Editing a nanobody against a hydrogenase maturation protease

A histidine on a loop, flanked by a serine and a phenylalanine, is the landmark of this site on the hydrogenase maturation protease from a Limisphaerales bacterium. Beside the loop lie helices bearing methionines and acidic side chains. Nothing here is measured in a binding experiment: structures and outcomes alike are computed predictions.

Target sequence: MRCLVIGYGNPSRRDDGVGWFVIERLRDLRVWGIECVTAHQLEIEFADAVQGYDWVIFVDAAVDTQPGQVTVRELAPNVGLHAVSHFLTPEDVLGMCLAMHGKAPKGILISIGGADFDFGEGLTEVTQQAGEKVALALRNWLQHGKGRKSLIG

Starting nanobody: QVQLQESGGGLVQAGGSLRLSCAASGSTSNIFFEGWYRQAPGKEREQVAGIFSDGKTHYADSVKGRFTISRDNDTVYLQMNSLKPEDTAVYYCAAFLRHPRSPGGFYLYWGQGTQVTVSS

Structure prediction before any mutation:
Amino acid sequence: MRCLVIGYGNPSRRDDGVGWFVIERLRDLRVWGIECVTAHQLEIEFADAVQGYDWVIFVDAAVDTQPGQVTVRELAPNVGLHAVSHFLTPEDVLGMCLAMHGKAPKGILISIGGADFDFGEGLTEVTQQAGEKVALALRNWLQHGKGRKSLIG
Amino acid sequence: QVQLQESGGGLVQAGGSLRLSCAASGSTSNIFFEGWYRQAPGKEREQVAGIFSDGKTHYADSVKGRFTISRDNDTVYLQMNSLKPEDTAVYYCAAFLRHPRSPGGFYLYWGQGTQVTVSS
């Protein structure tokens, strides 16, 4: 099984960097059989980069949820209408991959509620604790093969 | 801001050949991928072939070895050889464009389609 984990957001905006934190934690935990990348935002090049993986897991911050709240959802590729989009979503990345390569990996979005998004580095305590919890859950899911239902419990 | 016009469809006997063309006009410099897609009656639209701005190509398994996608300037071609009745469909051209001021933004444009009918 080939798995790619993408943590994205702006680490210079406090809790918007939590996806980067999760990637750093996964690297420190030396999780086997995965590739980890960070990005400031999702870009068109990811639609090509995700091909050939069985799973892609996106990790970002959420502005509109309770700080530290973790939301996990399975993604459907957005094969889209004629539209103008200023930002790619994970569904857009998967949809473009499907449209350009004829198939797309299975996708999961893990969103972590942030408390502080002002200019600055470093996570609030509540968001860092949620990020650590997500990293440990991902390690257990990826290495122990317990299935998707145990990811956040 | 981009218009796509397909041509070259028609009726052909099994084993025959057709060449589809997709002419792009308008602000075409931001196109990074173009593809051919098809939709048979009662089925979902599916990818047939695609070509990136750097010339890399992709094909559906069902058409590999029979179809060839190519590009000359602002026109993308689909050469269809050894046609089978199951290739009967409306064929659509699509173009993906980068948004000029938003690095994560894009546009998707579709042509109106051209009918390909392969008789047994």

Numbering runs sequentially along each chain, without an antibody scheme. The landmark is the target's H86, which the nanobody meets with CDR3. CDR1, CDR2 and part of the framework face the target's helices around I44, D48 and M96 to H101. Each trial edits the working design, the best nanobody so far.

Trial 1. G104→F, in CDR3, is disfavored by the calculation. The glycine only grazes the target at Q41, L42 and S85 to L88, and with phenylalanine the complex has no reliable pose. That leaves no new contacts to explain the result, and glycine stays.

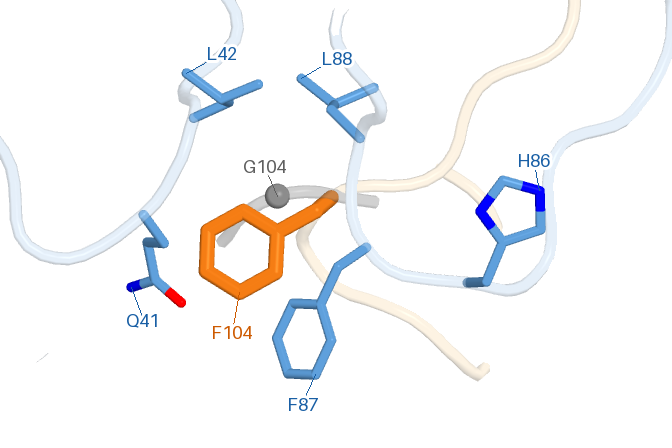
G104→F near target Q41, L42, H86, F87 and L88, with the old side chain gray, the new one orange and target residues blue. Only one of the repeated predictions is pictured each time, with dashes for its possible hydrogen bonds; the description keeps to bonds found in a majority of the models.

Trial 2. The calculation disfavors G105→F, one step along CDR3. This glycine brushes the target's I44, S85 and H86, and the variant cannot be placed with confidence. The loop may need glycine's small size or its backbone freedom here.

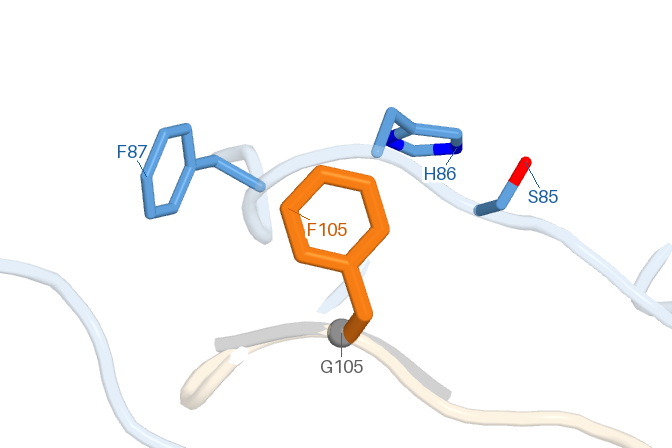
G105→F beside target S85, H86 and F87.

Trial 3. H58→N, in CDR2, is favored and enters the working design. The histidine rests against the target's H101, whereas asparagine hydrogen-bonds to both H101 and the backbone of M100. A compact amide seems well suited to the polar groups exposed at this helix end. Elsewhere, the binder's Q47 gains contact with target G102, while its K56 loses a salt bridge to target D48.

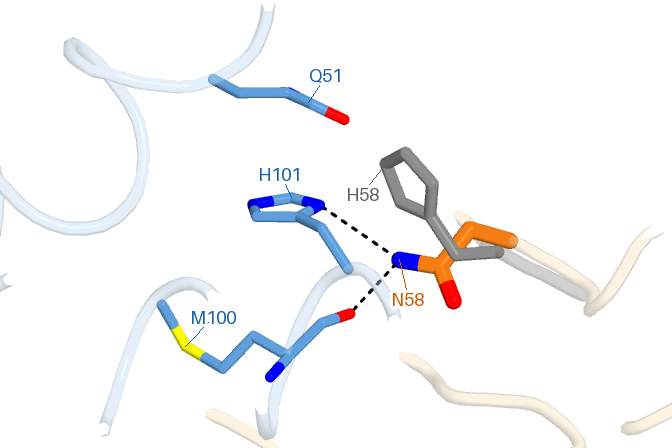
H58→N with target Q51, M100 and H101.

Trial 4. G105→E is disfavored, so the glycine remains. Glutamate leans on the target's H86, and the binder's G104 gains a backbone hydrogen bond to target L88, but the binder's S102 loses its contact with H86. The new side chain may simply displace an existing partner of that histidine.

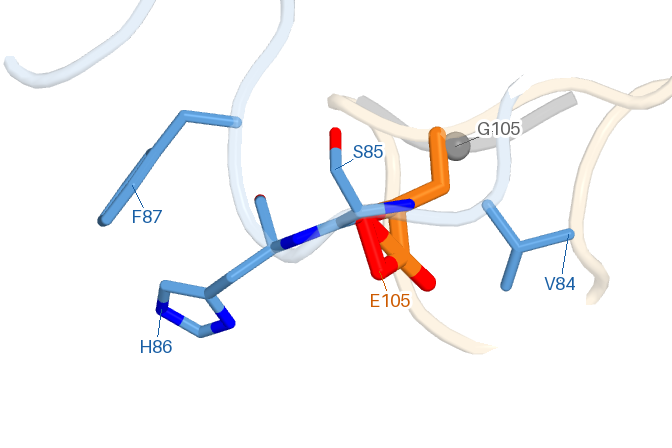
G105→E alongside target V84 to F87.

Trial 5. R98→N, in CDR3, is strongly disfavored by the calculation. Arginine lies against the target's I44 and forms a salt bridge with E45; with asparagine, no dependable pose emerges. A short, neutral side chain probably offers neither the reach nor the charge that suits this glutamate.

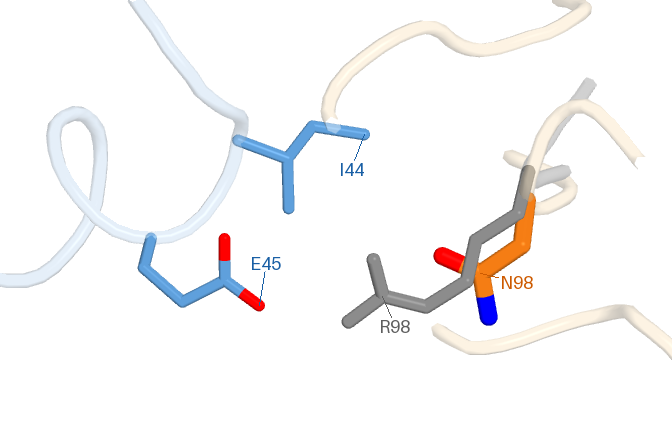
R98→N near target I44 and E45.

Trial 6. The calculation weighs heavily against L108→R, also in CDR3. Leucine sits against the target's L81 while its backbone hydrogen-bonds to that of A83. The arginine variant's placement is uncertain, but putting a charge into a leucine-to-leucine contact is a plausible cause.

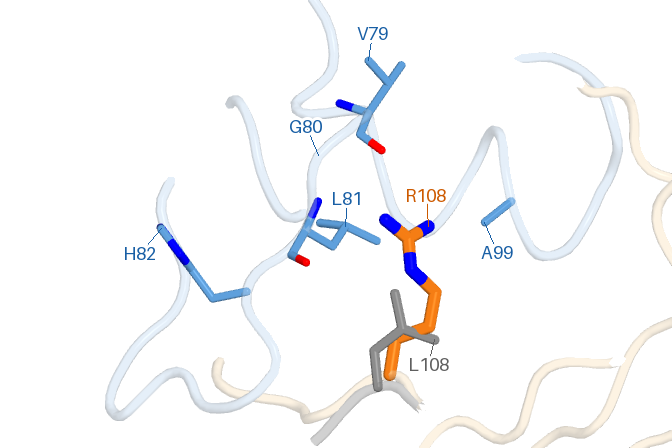
L108→R, laid onto the earlier design's pose, with target V79 to H82 and A99.

Trial 7. G104→W makes no appreciable difference and is not kept. Tryptophan spreads over the target's Q41, E43, H86 and F87. The binder's L108 picks up target H82, while its S102 lets go of H86. There is evidently room for a large ring in the model, so bulk alone cannot explain the phenylalanine result in trial 1.

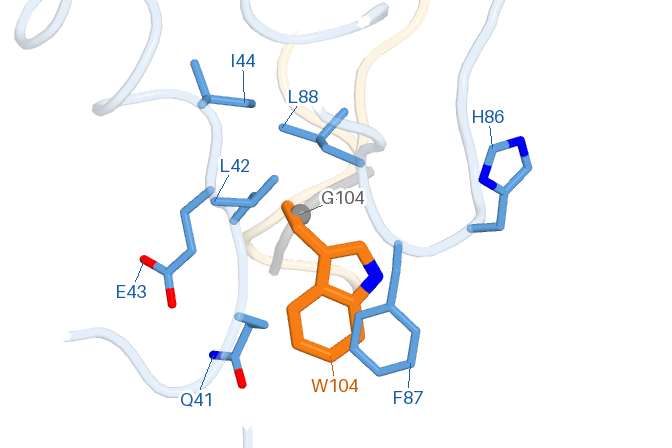
G104→W among target Q41 to I44 and H86 to L88.

Trial 8. F32→Y, in CDR1, is strongly favored and is carried forward. Phenylalanine touches the target's I44 and M96; tyrosine keeps I44 and exchanges M96 for E45 and M100. Around it, the binder's K56 regains its salt bridge to D48, F96 reaches target M100 and H99 hydrogen-bonds to target H86, though Q47 loses target G102. A ring with a polar tip may suit this border between nonpolar and acidic residues. No hydrogen bond from the hydroxyl appears in this model, so the benefit may come from the wider resettling.

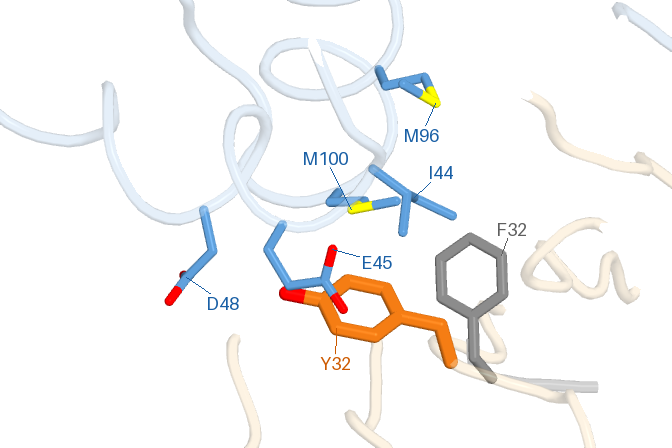
F32→Y with target I44, E45, D48, M96 and M100.

Trial 9. The calculation is indifferent to K56→R in CDR2. Either side chain forms a salt bridge with the target's D48, so the two positive groups appear interchangeable. Lysine stays.

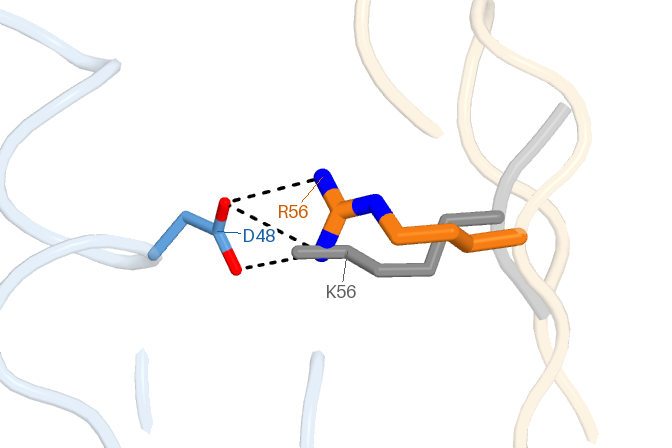
K56→R opposite target D48.

Trial 10. G105→A is disfavored and set aside. Where glycine skims the target's S85 to F87, alanine presses on H86. The binder's P103 gains target E43, but its H99 loses both its hydrogen bond and its packing with H86. Even a methyl group seems enough to disturb the arrangement around that histidine.

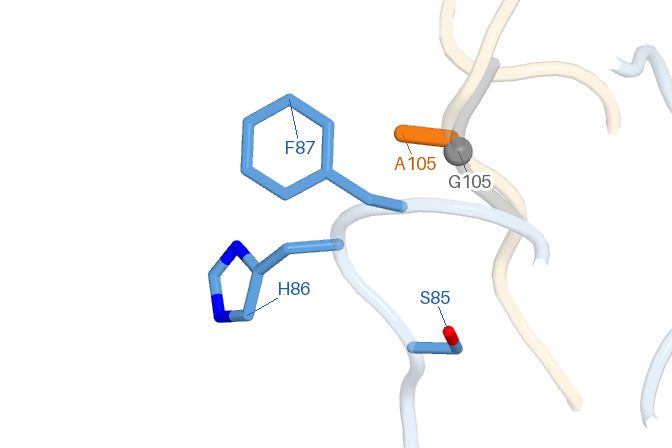
G105→A next to target S85, H86 and F87.

Trial 11. The calculation favors F106→Y, in CDR3, and the working design takes it up. Tyrosine preserves phenylalanine's contacts with the target's S85, L88 and M96, along with the backbone hydrogen bond to S85. It trades contact with L81 for H82 and hydrogen-bonds to the H82 backbone. The likely advantage is a hydroxyl that finds a partner while the ring stays on nonpolar surface.

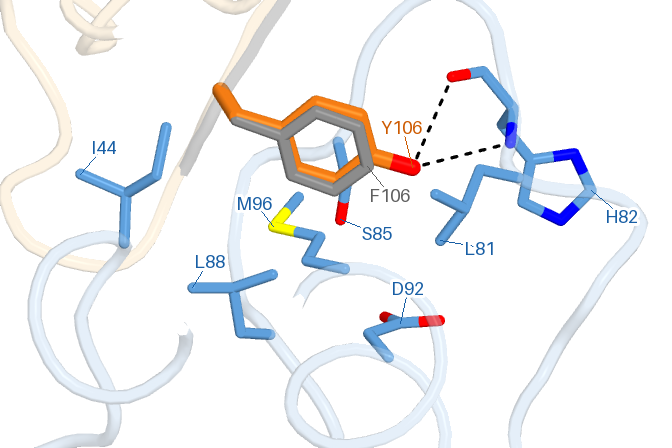
F106→Y amid target L81, H82, S85, L88 and M96.

Trial 12. S102→H, in CDR3, comes out about even and is not adopted. Serine and histidine both lie against the target's H86, and the larger side chain finds no additional partner.

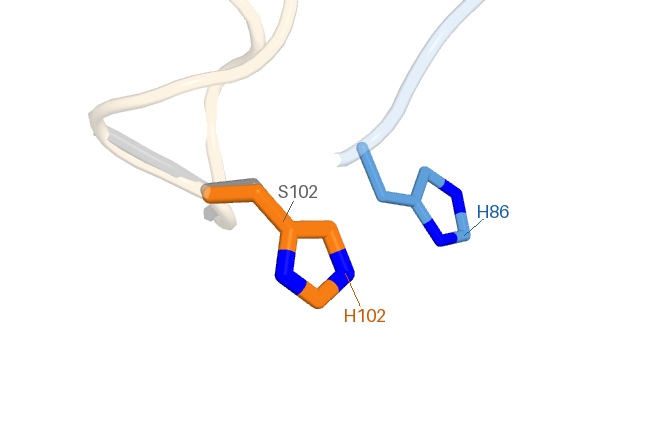
S102→H beside target H86.

Trial 13. R98→Q is disfavored by the calculation. Glutamine touches the target's I44 but gives up arginine's salt bridge to E45. With both neutral amides faring worse, the positive charge probably matters, and arginine stays.

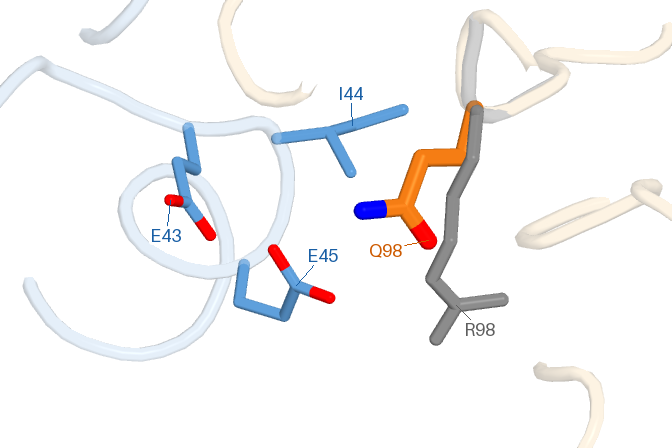
R98→Q near target E43, I44 and E45.

Trial 14. K56→R, now on the design carrying Y106, leaves the prediction essentially unchanged. Arginine again reproduces lysine's salt bridge to the target's D48 and adds nothing, so lysine is retained.

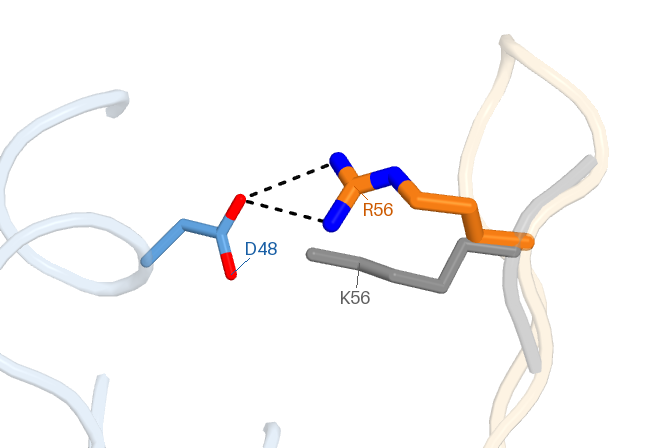
K56→R facing target D48.

Trial 15. F52→W in CDR2, together with S102→H, Y107→A and Y109→E in CDR3, is favored, and all four are carried forward. Tryptophan keeps phenylalanine's contacts with the target's D48 and H101, drops M100, and hydrogen-bonds to D48, presumably through its ring NH. The binder's Y32 now also touches and hydrogen-bonds to D48, while the K56 salt bridge disappears, and its Y106 gains target L81.

Of the CDR3 edits, H102 meets target H86 as serine did. A107 only grazes target A83 and V84, giving up tyrosine's firmer contact with V84, and position 109 has no consistent partner before or after. The new bonds to D48 are an attractive explanation, but no single edit can take the credit; only S102→H has been tried alone, and it was neutral.

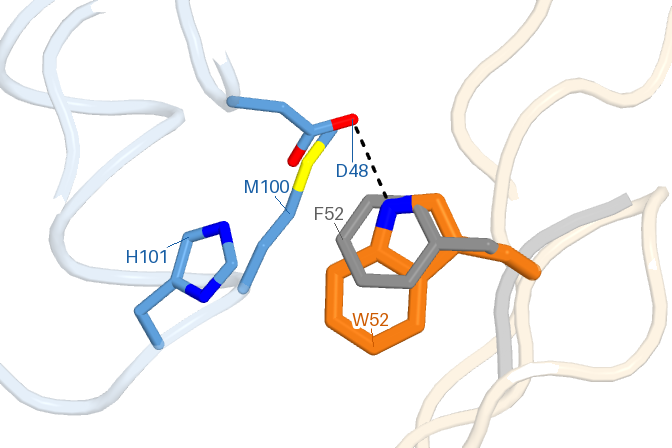
F52→W with target D48, M100 and H101.

Trial 16. The calculation strongly disfavors G105→P. In the working design, this glycine makes a backbone hydrogen bond with the target's H86. Proline, which has no backbone NH and stiffens the chain, merely rests against H86. The binder's H99 and H102 both lose that histidine, and G104 loses its backbone bond to target L88. As with the other replacements here, the loop's fit seems to depend on glycine.

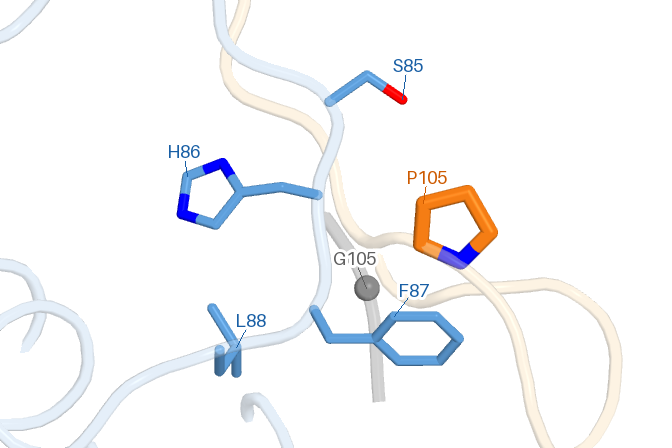
G105→P along target S85 to L88.

Trial 17. W52→F in CDR2, combined with H102→R, A107→D and L108→N in CDR3, is strongly disfavored, and none is kept. Phenylalanine recovers the target's M100 but cannot hydrogen-bond to D48, and the binder's Y32 loses D48 as well. R102 has no stable partner, and the binder's H99 also leaves target H86. D107 touches target V84, while N108 shifts to H82, forfeiting leucine's contact with L81 and its backbone bond to A83.

There are gains too: the binder's K56 bridges to D48 again, R98 touches target I44, and the G104 backbone bonds to target E43. These apparently fail to offset losses spread across the interface, and the blame cannot be assigned to one edit.

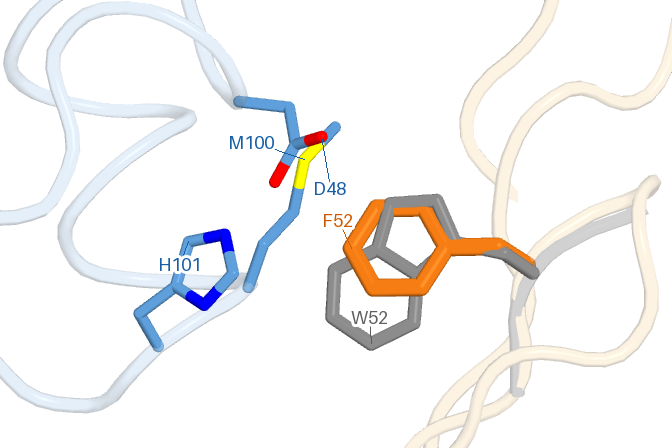
W52→F near target D48, M100 and H101.

The best design overall is the one from trial 15, which carries F32→Y, F52→W, H58→N, S102→H, F106→Y, Y107→A and Y109→E. The calculation strongly favors it over the start and models its interface with confidence.

Final nanobody: QVQLQESGGGLVQAGGSLRLSCAASGSTSNIYFEGWYRQAPGKEREQVAGIWSDGKTNYADSVKGRFTISRDNDTVYLQMNSLKPEDTAVYYCAAFLRHPRHPGGYALEWGQGTQVTVSS

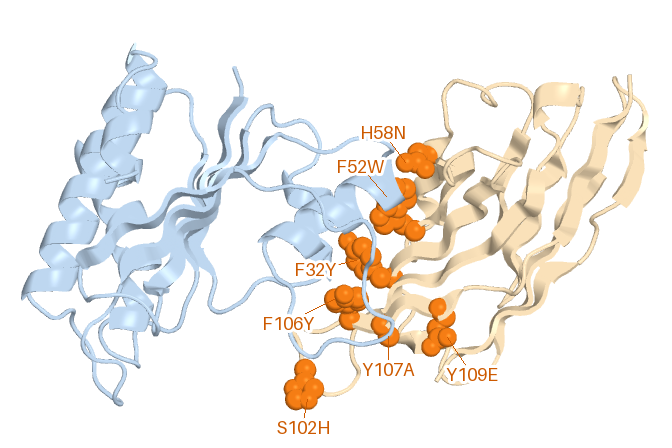
The whole final complex, with the target pale blue, the binder pale orange and side chains that differ from the start as orange spheres.

Against this target, the predictions favor aromatic rings over the nonpolar surface, with hydrogen-bonding groups at its edges. The binder's F33 and F96 cover target M100, with F96 also reaching L81, M96 and A99, while framework Y37 and Q47 bond to the backbone of A99 and M100. Tyrosine is preferred to phenylalanine at binder positions 32 and 106, where it ends up bonding to target D48 and the H82 backbone, respectively. Asparagine at 58 suits the M100 backbone, and arginine at 98 suits E45. Tryptophan at 52 also serves D48, though its support comes only from combined edits.

Along the target's A83 to L88 stretch, the predictions favor a CDR3 that pairs backbone to backbone, with glycine at 105 and leucine at 108 against target L81. They disfavor every replacement tried at 105, neutral amides at 98, arginine at 108 and phenylalanine at 104. Tryptophan at 104, arginine at 56 and histidine at 102 are tolerated, but none brings a predicted gain on its own.